# Fitting a nanobody to a DUF6883 protein

A phenylalanine sits on a helix of the DUF6883 domain-containing protein from Phenylobacterium sp., with a second phenylalanine next door and charged side chains all around. This patch is the target for a 113-residue nanobody. Every structure and outcome here comes from computation, and none from a laboratory assay.

Target sequence: MRLPKGELAIVDDRKVIDYLLSSTHPIGRHKAQVFKSALGLTAEGAFFFKDELRRAAIEGEAEITGQDAYGVRFRIDFQLTLNSKTAVIRSAWLSPATDQPPVFLTAFVV

Starting nanobody: DVQLQASGGGSVQAGGSLRLSCVASQNISSFKQLGWYRQVPGSQRERVALIAKSFIVYAGSVEGRFTISRDNAKNSIYLQMNNLKPEDSAVYYCRAASSPDYWGQGTQVTVSS

Here is the predicted structure of the unmutated complex.
Amino acid sequence: MRLPKGELAIVDDRKVIDYLLSSTHPIGRHKAQVFKSALGLTAEGAFFFKDELRRAAIEGEAEITGQDAYGVRFRIDFQLTLNSKTAVIRSAWLSPATDQPPVFLTAFVV
Amino acid sequence: DVQLQASGGGSVQAGGSLRLSCVASQNISSFKQLGWYRQVPGSQRERVALIAKSFIVYAGSVEGRFTISRDNAKNSIYLQMNNLKPEDSAVYYCRAASSPDYWGQGTQVTVSS
Repeated sequence: MRLPKGELAIVDDRKVIDYLLSSTHPIGRHKAQVFKSALGLTAEGAFFFKDELRRAAIEGEAEITGQDAYGVRFRIDFQLTLNSKTAVIRSAWLSPATDQPPVFLTAFVV
Repeated sequence: DVQLQASGGGSVQAGGSLRLSCVASQNISSFKQLGWYRQVPGSQRERVALIAKSFIVYAGSVEGRFTISRDNAKNSIYLQMNNLKPEDSAVYYCRAASSPDYWGQGTQVTVSS
């Protein structure tokens, strides 16, 4: 299925720059190392990665992974090619119960 | 507010070359990513090339034929387009990525067979 309101999806710059692609974040640096080794993707490529996340939110195949009082959680896997390397990225999204646009939660290389 | 002025488009025969230029009204060194996009009427804009400090990405369809570059002293980014094909025909837009994004007005490229 498609992510509900995926064309309006919210991707917080700080989550991408200061966590997922940050080499110095106490927890996120481990994900950042995998993005770097698998694709050469670092914080320098943050807006490229945001563009790819937004494309996945619009065009990707969404799978429900959970539901609670906060809303419905979705998983979207997509292929990303960068620096002649290709990886599958697993992204997680929240479609809030308040009928607001979906919000990007996290991503990692599968 | 940043203004981007794109130029260098035109009509060429297949196999020809063009160089697109985009001049910014402000210092481009303050932008983390700059790029070129293109659009055919009725389609979404497609990413052609991006450049950051040392990070460069090309669309697969143009890799090896197009080269993006920047000149911070001239507040300009360029797209050198070699071995042009009819499917490269589009309006080409430059972009300065920020929040919000800034876009040039576009320059038409037409490649005839």

Residues are numbered sequentially along each chain, without an antibody numbering scheme. The target's phenylalanines are Phe47 and Phe48, followed in the helix by Lys50, Asp51, Glu52 and Arg54. A loop just before them carries Glu44 and Gly45, while Asp13 lies on another helix and Leu82 on a strand.

The nanobody meets this surface with its framework and all three binding loops, CDR1, CDR2 and CDR3. Each candidate mutates the current lead, initially the starting nanobody, and is compared with it.

## 1. Position 52

Mutating alanine 52 to leucine in CDR2 leaves the candidate about level with the current lead. Both side chains rest against the target's Glu44, so the added bulk finds no new partner. The nanobody's Phe55 also loses contact with the target's Gly45 and Phe48. Alanine stays.

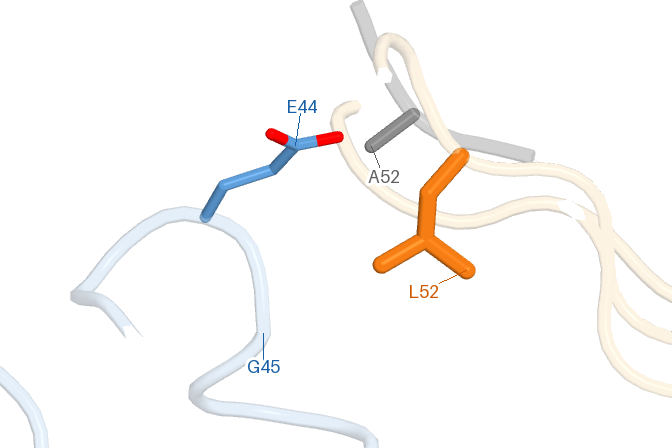
Alanine 52 to leucine beside the target's Glu44 and Gly45, with the old side chain gray, the new one orange and target residues blue. Throughout, dashed lines are the polar contacts of just the one model drawn; only those that persist from model to model count as bonds in the text.

## 2. Position 95

Arginine 95 to tyrosine, in CDR3, is disfavored by the calculation. The arginine forms a salt bridge with the target's Asp51, which a neutral ring cannot reproduce. The model cannot place this candidate reliably, leaving it unclear whether charge or shape is responsible.

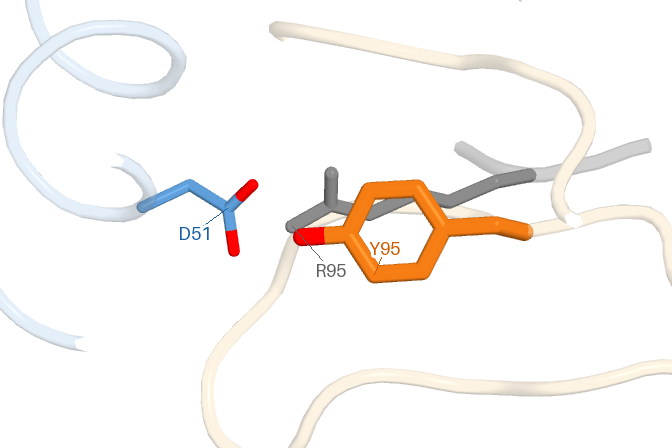
Arginine 95 to tyrosine, with the target's Asp51.

## 3. Positions 54 and 97

Serine 54 to glycine, paired with alanine 97 to valine, scores below the current lead. The nanobody's Ser54 hydrogen-bonds to the target's Glu44 through both backbone and side chain, and its Ala97 lies against the target's Phe47. Glycine removes a hydroxyl and valine adds bulk, but with no trustworthy structure, neither can be singled out.

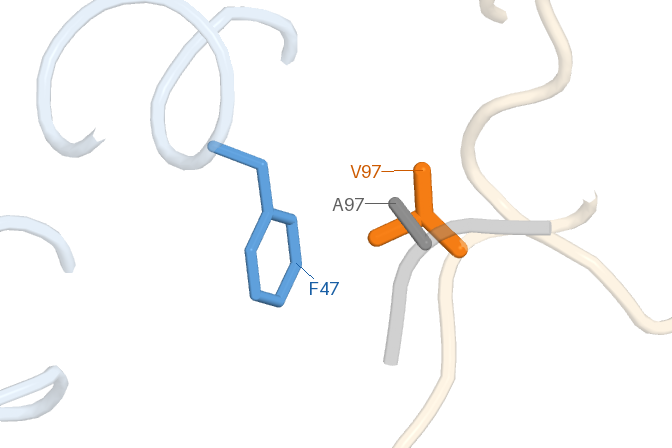
Alanine 97 to valine, with the target's Phe47.

## 4. Positions 55 and 97

Changing phenylalanine 55 to tyrosine and alanine 97 to serine makes little difference to predicted binding. Phe55, in CDR2, touches the target's Glu44, Gly45, Phe48 and Leu82 and makes a backbone hydrogen bond to Glu44. Tyrosine keeps only Gly45 and Leu82, while the new serine meets Phe47 as alanine does. Neither mutation is kept.

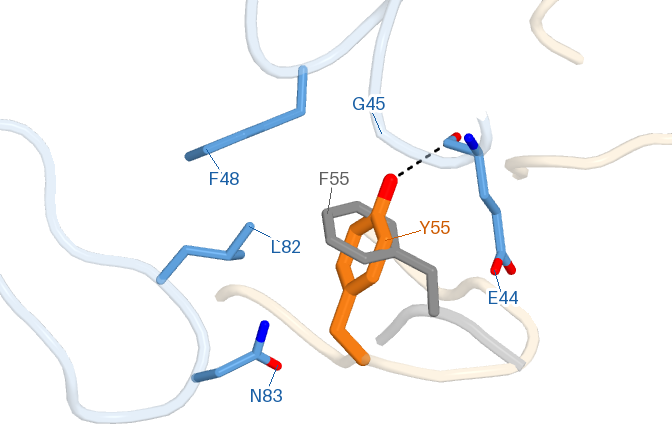
Phenylalanine 55 to tyrosine among the target's Glu44, Gly45, Phe48 and Leu82.

## 5. Positions 54 and 95

With serine 54 to lysine and arginine 95 to lysine, the nanobody is less likely to bind, by the model. Lysines might seem natural partners for the target's Glu44 and Asp51, but they differ from the original residues in reach and hydrogen-bonding geometry. The predicted arrangement is too uncertain to show what either does.

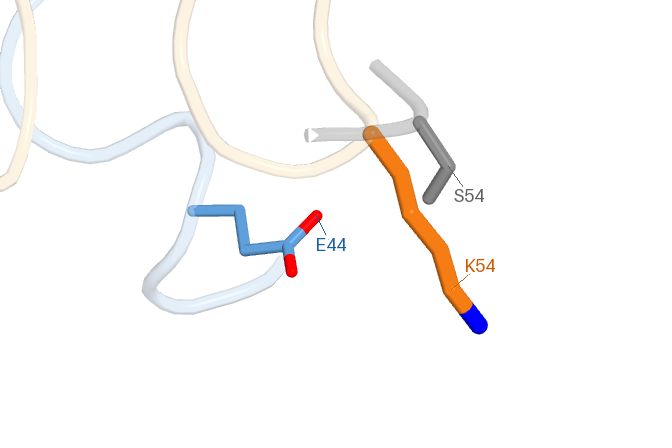
Serine 54 to lysine, with the target's Glu44.

## 6. Position 99

Serine 99 to isoleucine, in CDR3, is expected to enhance affinity. A hydrogen bond to the target's Asp13 gives way to packing against the same residue. Over in CDR1, the nanobody's Gln33 gains a hydrogen bond to the backbone of the target's Glu44 and a contact with Gly45.

An exposed hydrogen bond often earns little, since water can satisfy the same groups, so covering more surface may be the better bargain here. This candidate becomes the current lead.

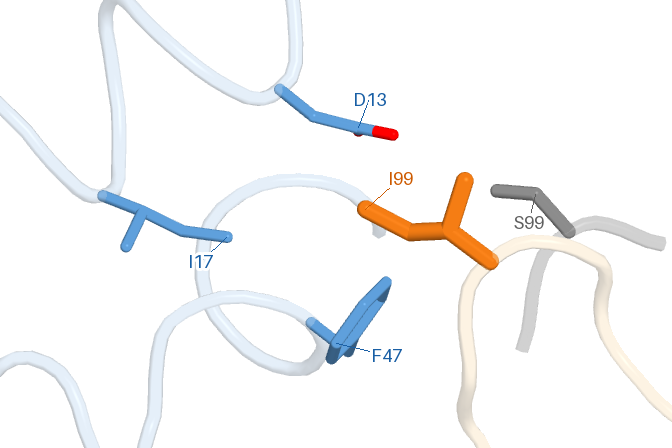
Serine 99 to isoleucine near the target's Asp13, Ile17 and Phe47.

## 7. Positions 54 and 99

Serine 54 to aspartate together with isoleucine 99 to methionine scores far below the current lead. Aspartate would put a negative charge where serine bonds to the target's Glu44, and methionine would replace a compact contact at Asp13 with a flexible chain. Either could be costly, and the model offers no dependable structure to decide between them.

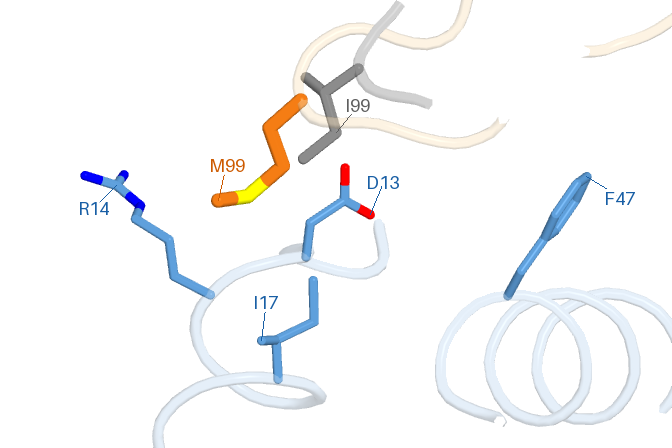
Isoleucine 99 to methionine near the target's Asp13, Arg14, Ile17 and Phe47.

## 8. Position 101

The calculation is essentially indifferent to aspartate 101 to glutamate, in CDR3. Aspartate only grazes the target's Phe47. Glutamate, one carbon longer, also brushes Lys50 but forms no salt bridge, and the current lead stands.

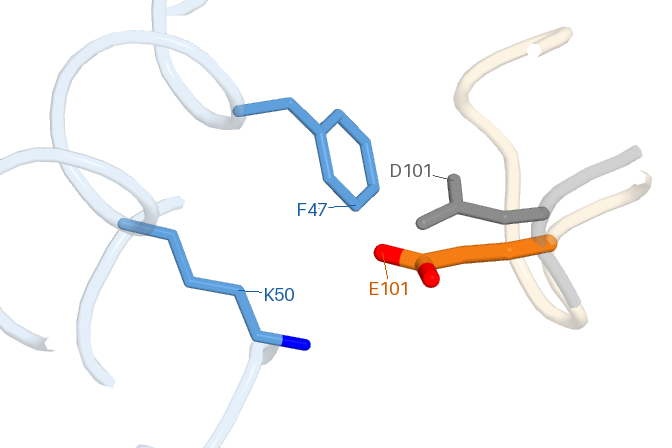
Aspartate 101 to glutamate, with the target's Phe47 and Lys50.

## 9. Positions 54 and 57

Serine 54 to glycine and valine 57 to isoleucine, both in CDR2, are together expected to reduce affinity. Glycine gives up the hydroxyl that bonds to the target's Glu44, and isoleucine enlarges a side chain already touching Phe48. The placement is again uncertain. Sharing Gly54 with candidate 3 casts suspicion on that mutation without isolating it.

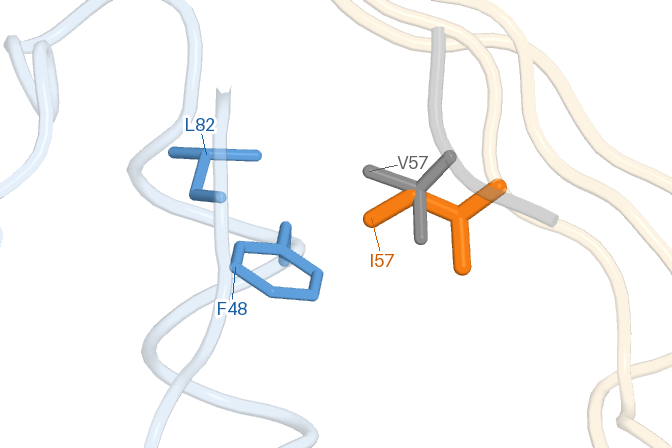
Valine 57 to isoleucine, with the target's Phe48 and Leu82.

## 10. Position 95

Arginine 95 to leucine is favored by the calculation. The salt bridge to the target's Asp51 disappears, and leucine settles against Phe47, as does the nanobody's framework Tyr37. The nanobody's Gln33 trades its hydrogen bond to the target's Glu44 backbone for bonds to the backbones of Ala46 and Phe47.

Covering the aromatic ring appears to be worth more than the charge pair. Since tyrosine fares worse here, a moderate, aliphatic side chain probably matters too. Leu95 joins the current lead.

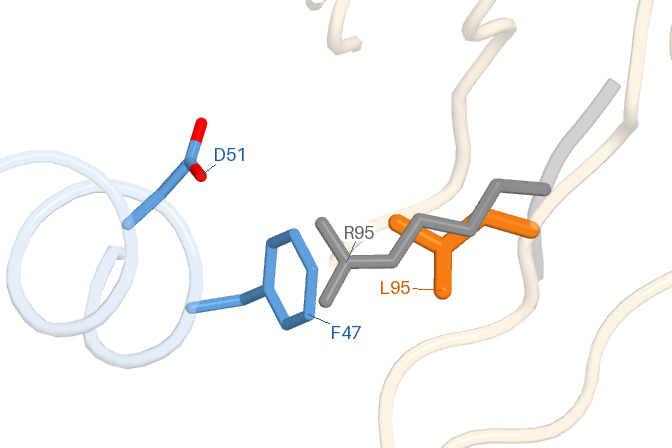
Arginine 95 to leucine, with the target's Phe47 and Asp51.

## 11. Positions 98 and 101

Combining serine 98 to glycine with aspartate 101 to glutamate makes the nanobody more likely to bind, by the model. Serine's faint contact with the target's Lys50 goes, and glycine has no steady partner. Glu101 keeps aspartate's contact with Phe47 and adds salt bridges to the target's Lys50 and Arg54. Elsewhere, the nanobody's Ala52 gains contact with Glu44, and its Trp103 leaves Phe47.

The same glutamate makes no difference in candidate 8. Glycine may let CDR3 bend into reach, though Leu95 has also arrived since then. Both mutations carry forward.

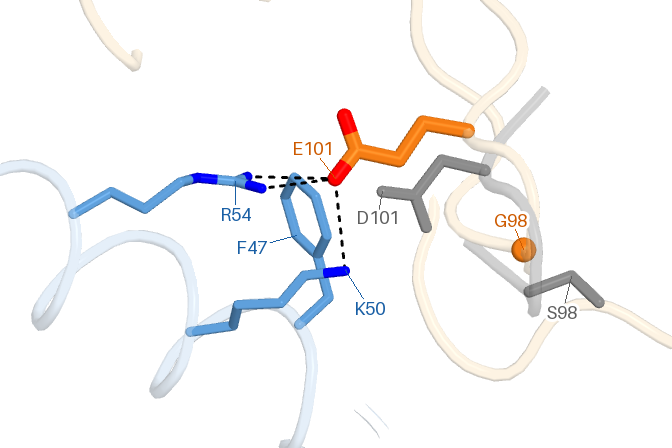
Aspartate 101 to glutamate and serine 98 to glycine near the target's Phe47, Lys50 and Arg54.

## 12. Positions 33 and 53

Glutamine 33 to isoleucine, with lysine 53 to glutamate, scores above the current lead. Isoleucine retains contact with the target's Gly45 and Phe47 but gives up glutamine's hydrogen bonds to the backbones of Phe47 and Phe48. Glu53 keeps lysine's backbone hydrogen bond to the target's Glu44, while bringing two negative charges close together.

These contacts alone do not explain the gain. More nonpolar surface beside Phe47 may help, but neither mutation is tested alone. Both enter the current lead.

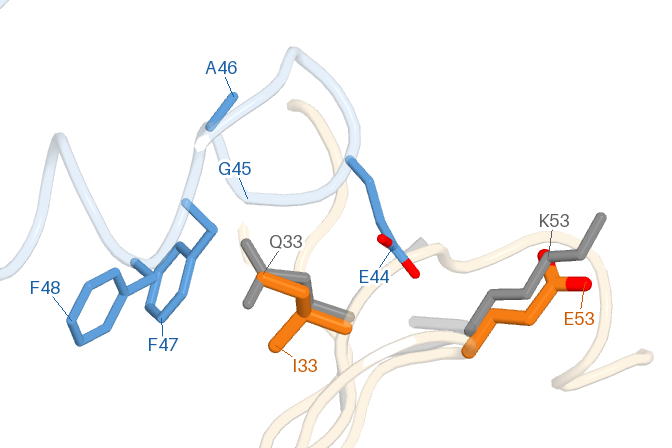
Glutamine 33 to isoleucine and lysine 53 to glutamate along the target's Glu44 to Phe48.

## 13. Position 55

Phenylalanine 55 to tyrosine, this time on its own, is strongly disfavored by the calculation. Phenylalanine touches the target's Glu44, Gly45 and Leu82, whereas tyrosine holds only Leu82. The hydroxyl may shift the ring away from the loop. Candidate 4 tolerates this mutation in an earlier design and alongside Ser97, so its cost seems to depend on the surroundings.

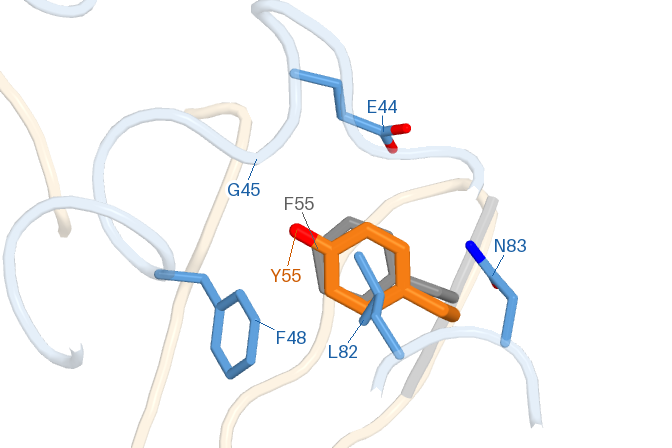
Phenylalanine 55 to tyrosine, with the target's Glu44, Gly45, Phe48 and Leu82.

## 14. Positions 50 and 99

A candidate carrying leucine 50 to valine and isoleucine 99 to leucine is less likely to bind, by the model. Leu50, in CDR2, lies against both target phenylalanines, but the shorter valine scarcely reaches Phe48. Leu99 keeps the target's Asp13 and adds Ile17. The thinner cover over the rings is the likelier cause, though the pairing leaves that unproven.

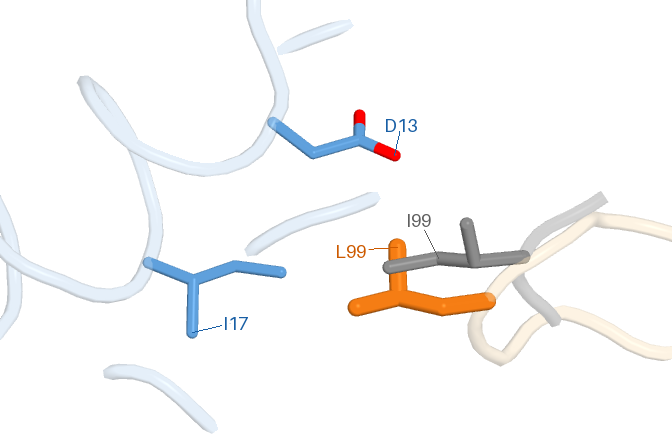
Isoleucine 99 to leucine, with the target's Asp13 and Ile17.

## 15. Positions 33 and 52

Isoleucine 33 to valine plus alanine 52 to proline is expected to reduce affinity sharply. Valine shortens a side chain touching the target's Gly45 and Phe47. Proline constrains the backbone just before the CDR2 residues that bond to the target's Glu44, and could distort that turn. No convincing complex emerges to check either idea.

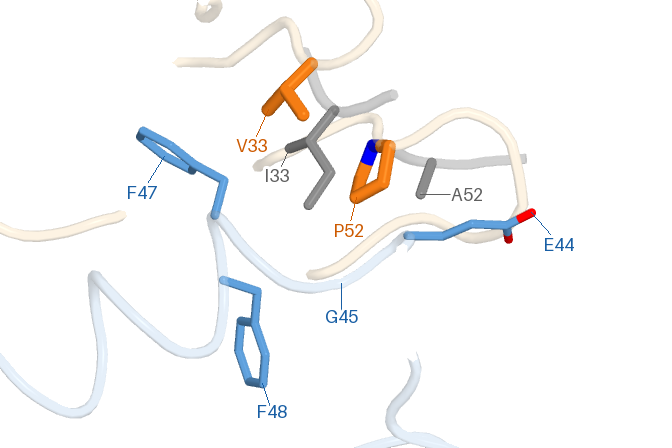
Isoleucine 33 to valine and alanine 52 to proline near the target's Glu44, Gly45, Phe47 and Phe48.

## 16. Positions 33 and 53

Mutating isoleucine 33 to methionine and glutamate 53 to arginine puts the candidate below the current lead. Methionine keeps the target's Gly45 and Phe47 and adds Phe48. Arginine preserves the backbone hydrogen bond to Glu44 and removes the like-charge pairing. The contacts do not account for the decline, although both new side chains are flexible and may be costly to hold still.

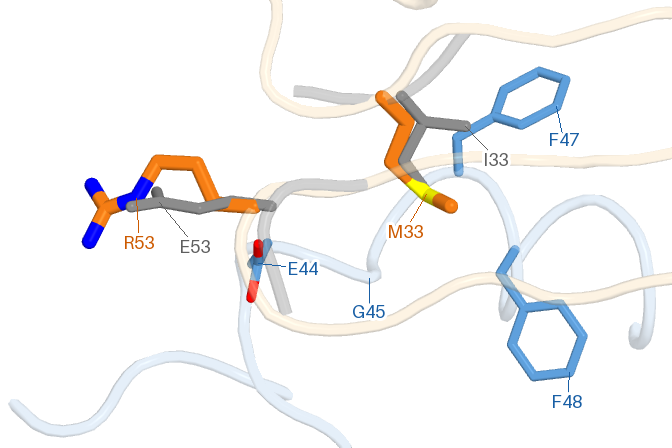
Isoleucine 33 to methionine and glutamate 53 to arginine near the target's Glu44, Gly45, Phe47 and Phe48.

## 17. Positions 95 and 99

Leucine 95 to arginine and isoleucine 99 to serine restore two starting residues, and the candidate is much less likely to bind, by the model. The salt bridge to the target's Asp51 and the hydrogen bond to Asp13 return, replacing packing on Phe47 and Asp13. The nanobody's Tyr37 loses its packing against Phe47 and Asp51, and its Arg47 loses a salt bridge to Asp51. This agrees with candidates 6 and 10, where each hydrophobic residue is favored separately.

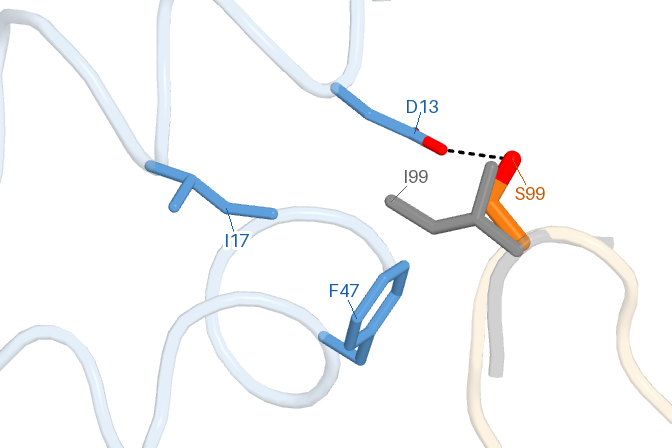
Isoleucine 99 to serine near the target's Asp13, Ile17 and Phe47.

## 18. Position 54

Serine 54 to arginine scores far below the current lead. The backbone hydrogen bond to the target's Glu44 survives, and a salt bridge replaces the serine's side-chain hydrogen bond. Opposite charges evidently are not enough. Every candidate that replaces this serine fares worse, suggesting that a short, neutral hydroxyl suits the geometry, though only this one isolates the position.

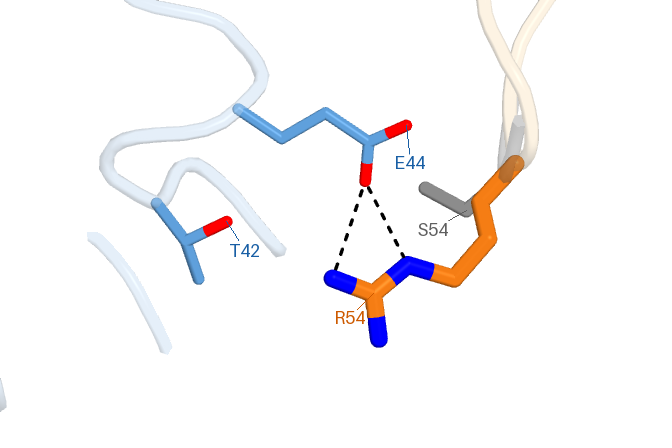
Serine 54 to arginine, with the target's Thr42 and Glu44.

## What this target wants

The best design overall is candidate 12, which carries Ile33, Glu53, Leu95, Gly98, Ile99 and Glu101. It is expected to bind far better than the starting nanobody, and its interface is predicted with confidence.

Final nanobody: DVQLQASGGGSVQAGGSLRLSCVASQNISSFKILGWYRQVPGSQRERVALIAESFIVYAGSVEGRFTISRDNAKNSIYLQMNNLKPEDSAVYYCLAAGIPEYWGQGTQVTVSS

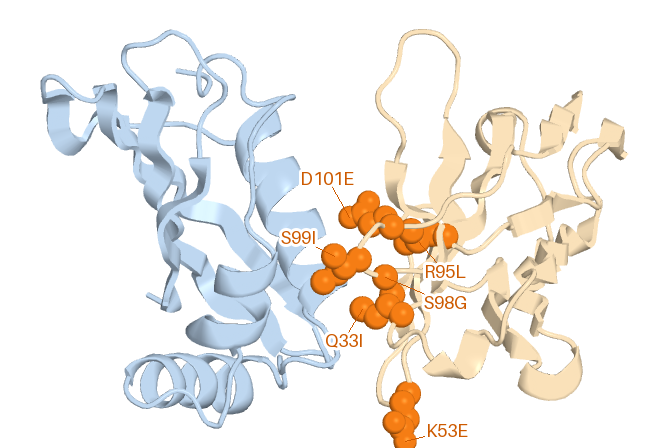
The final complex, with the target pale blue, the nanobody pale orange and side chains that differ from the start as orange spheres.

The predictions favor a largely nonpolar cover over the target's two phenylalanines. The nanobody's Ile33, Tyr37, Leu50, Leu95 and Ala97 surround Phe47, while its Arg47, Leu50 and Val57 meet Phe48. Leucine at 95 and isoleucine at 99, the latter against the target's Asp13, have the clearest individual support.

At the target's Glu44 loop, the model prefers a CDR2 with backbone hydrogen bonds from positions 53 and 54, a small hydroxyl at 54 and a plain phenyl ring at 55. Charge pairs line the helix, where the nanobody's Arg47 meets the target's Asp51 and Glu52, and its Glu101, accompanied by Gly98, reaches Lys50 and Arg54.

The calculations argue against replacing the nanobody's Ser54, against tyrosine at 95 and, in the final design, against tyrosine at 55. Shorter side chains at 33 or 50 and proline at 52 are suspect too, though only tried in pairs. Above all, they discourage choosing a residue just for a salt bridge, since arginine forms one at both 54 and 95 and is disfavored in both places.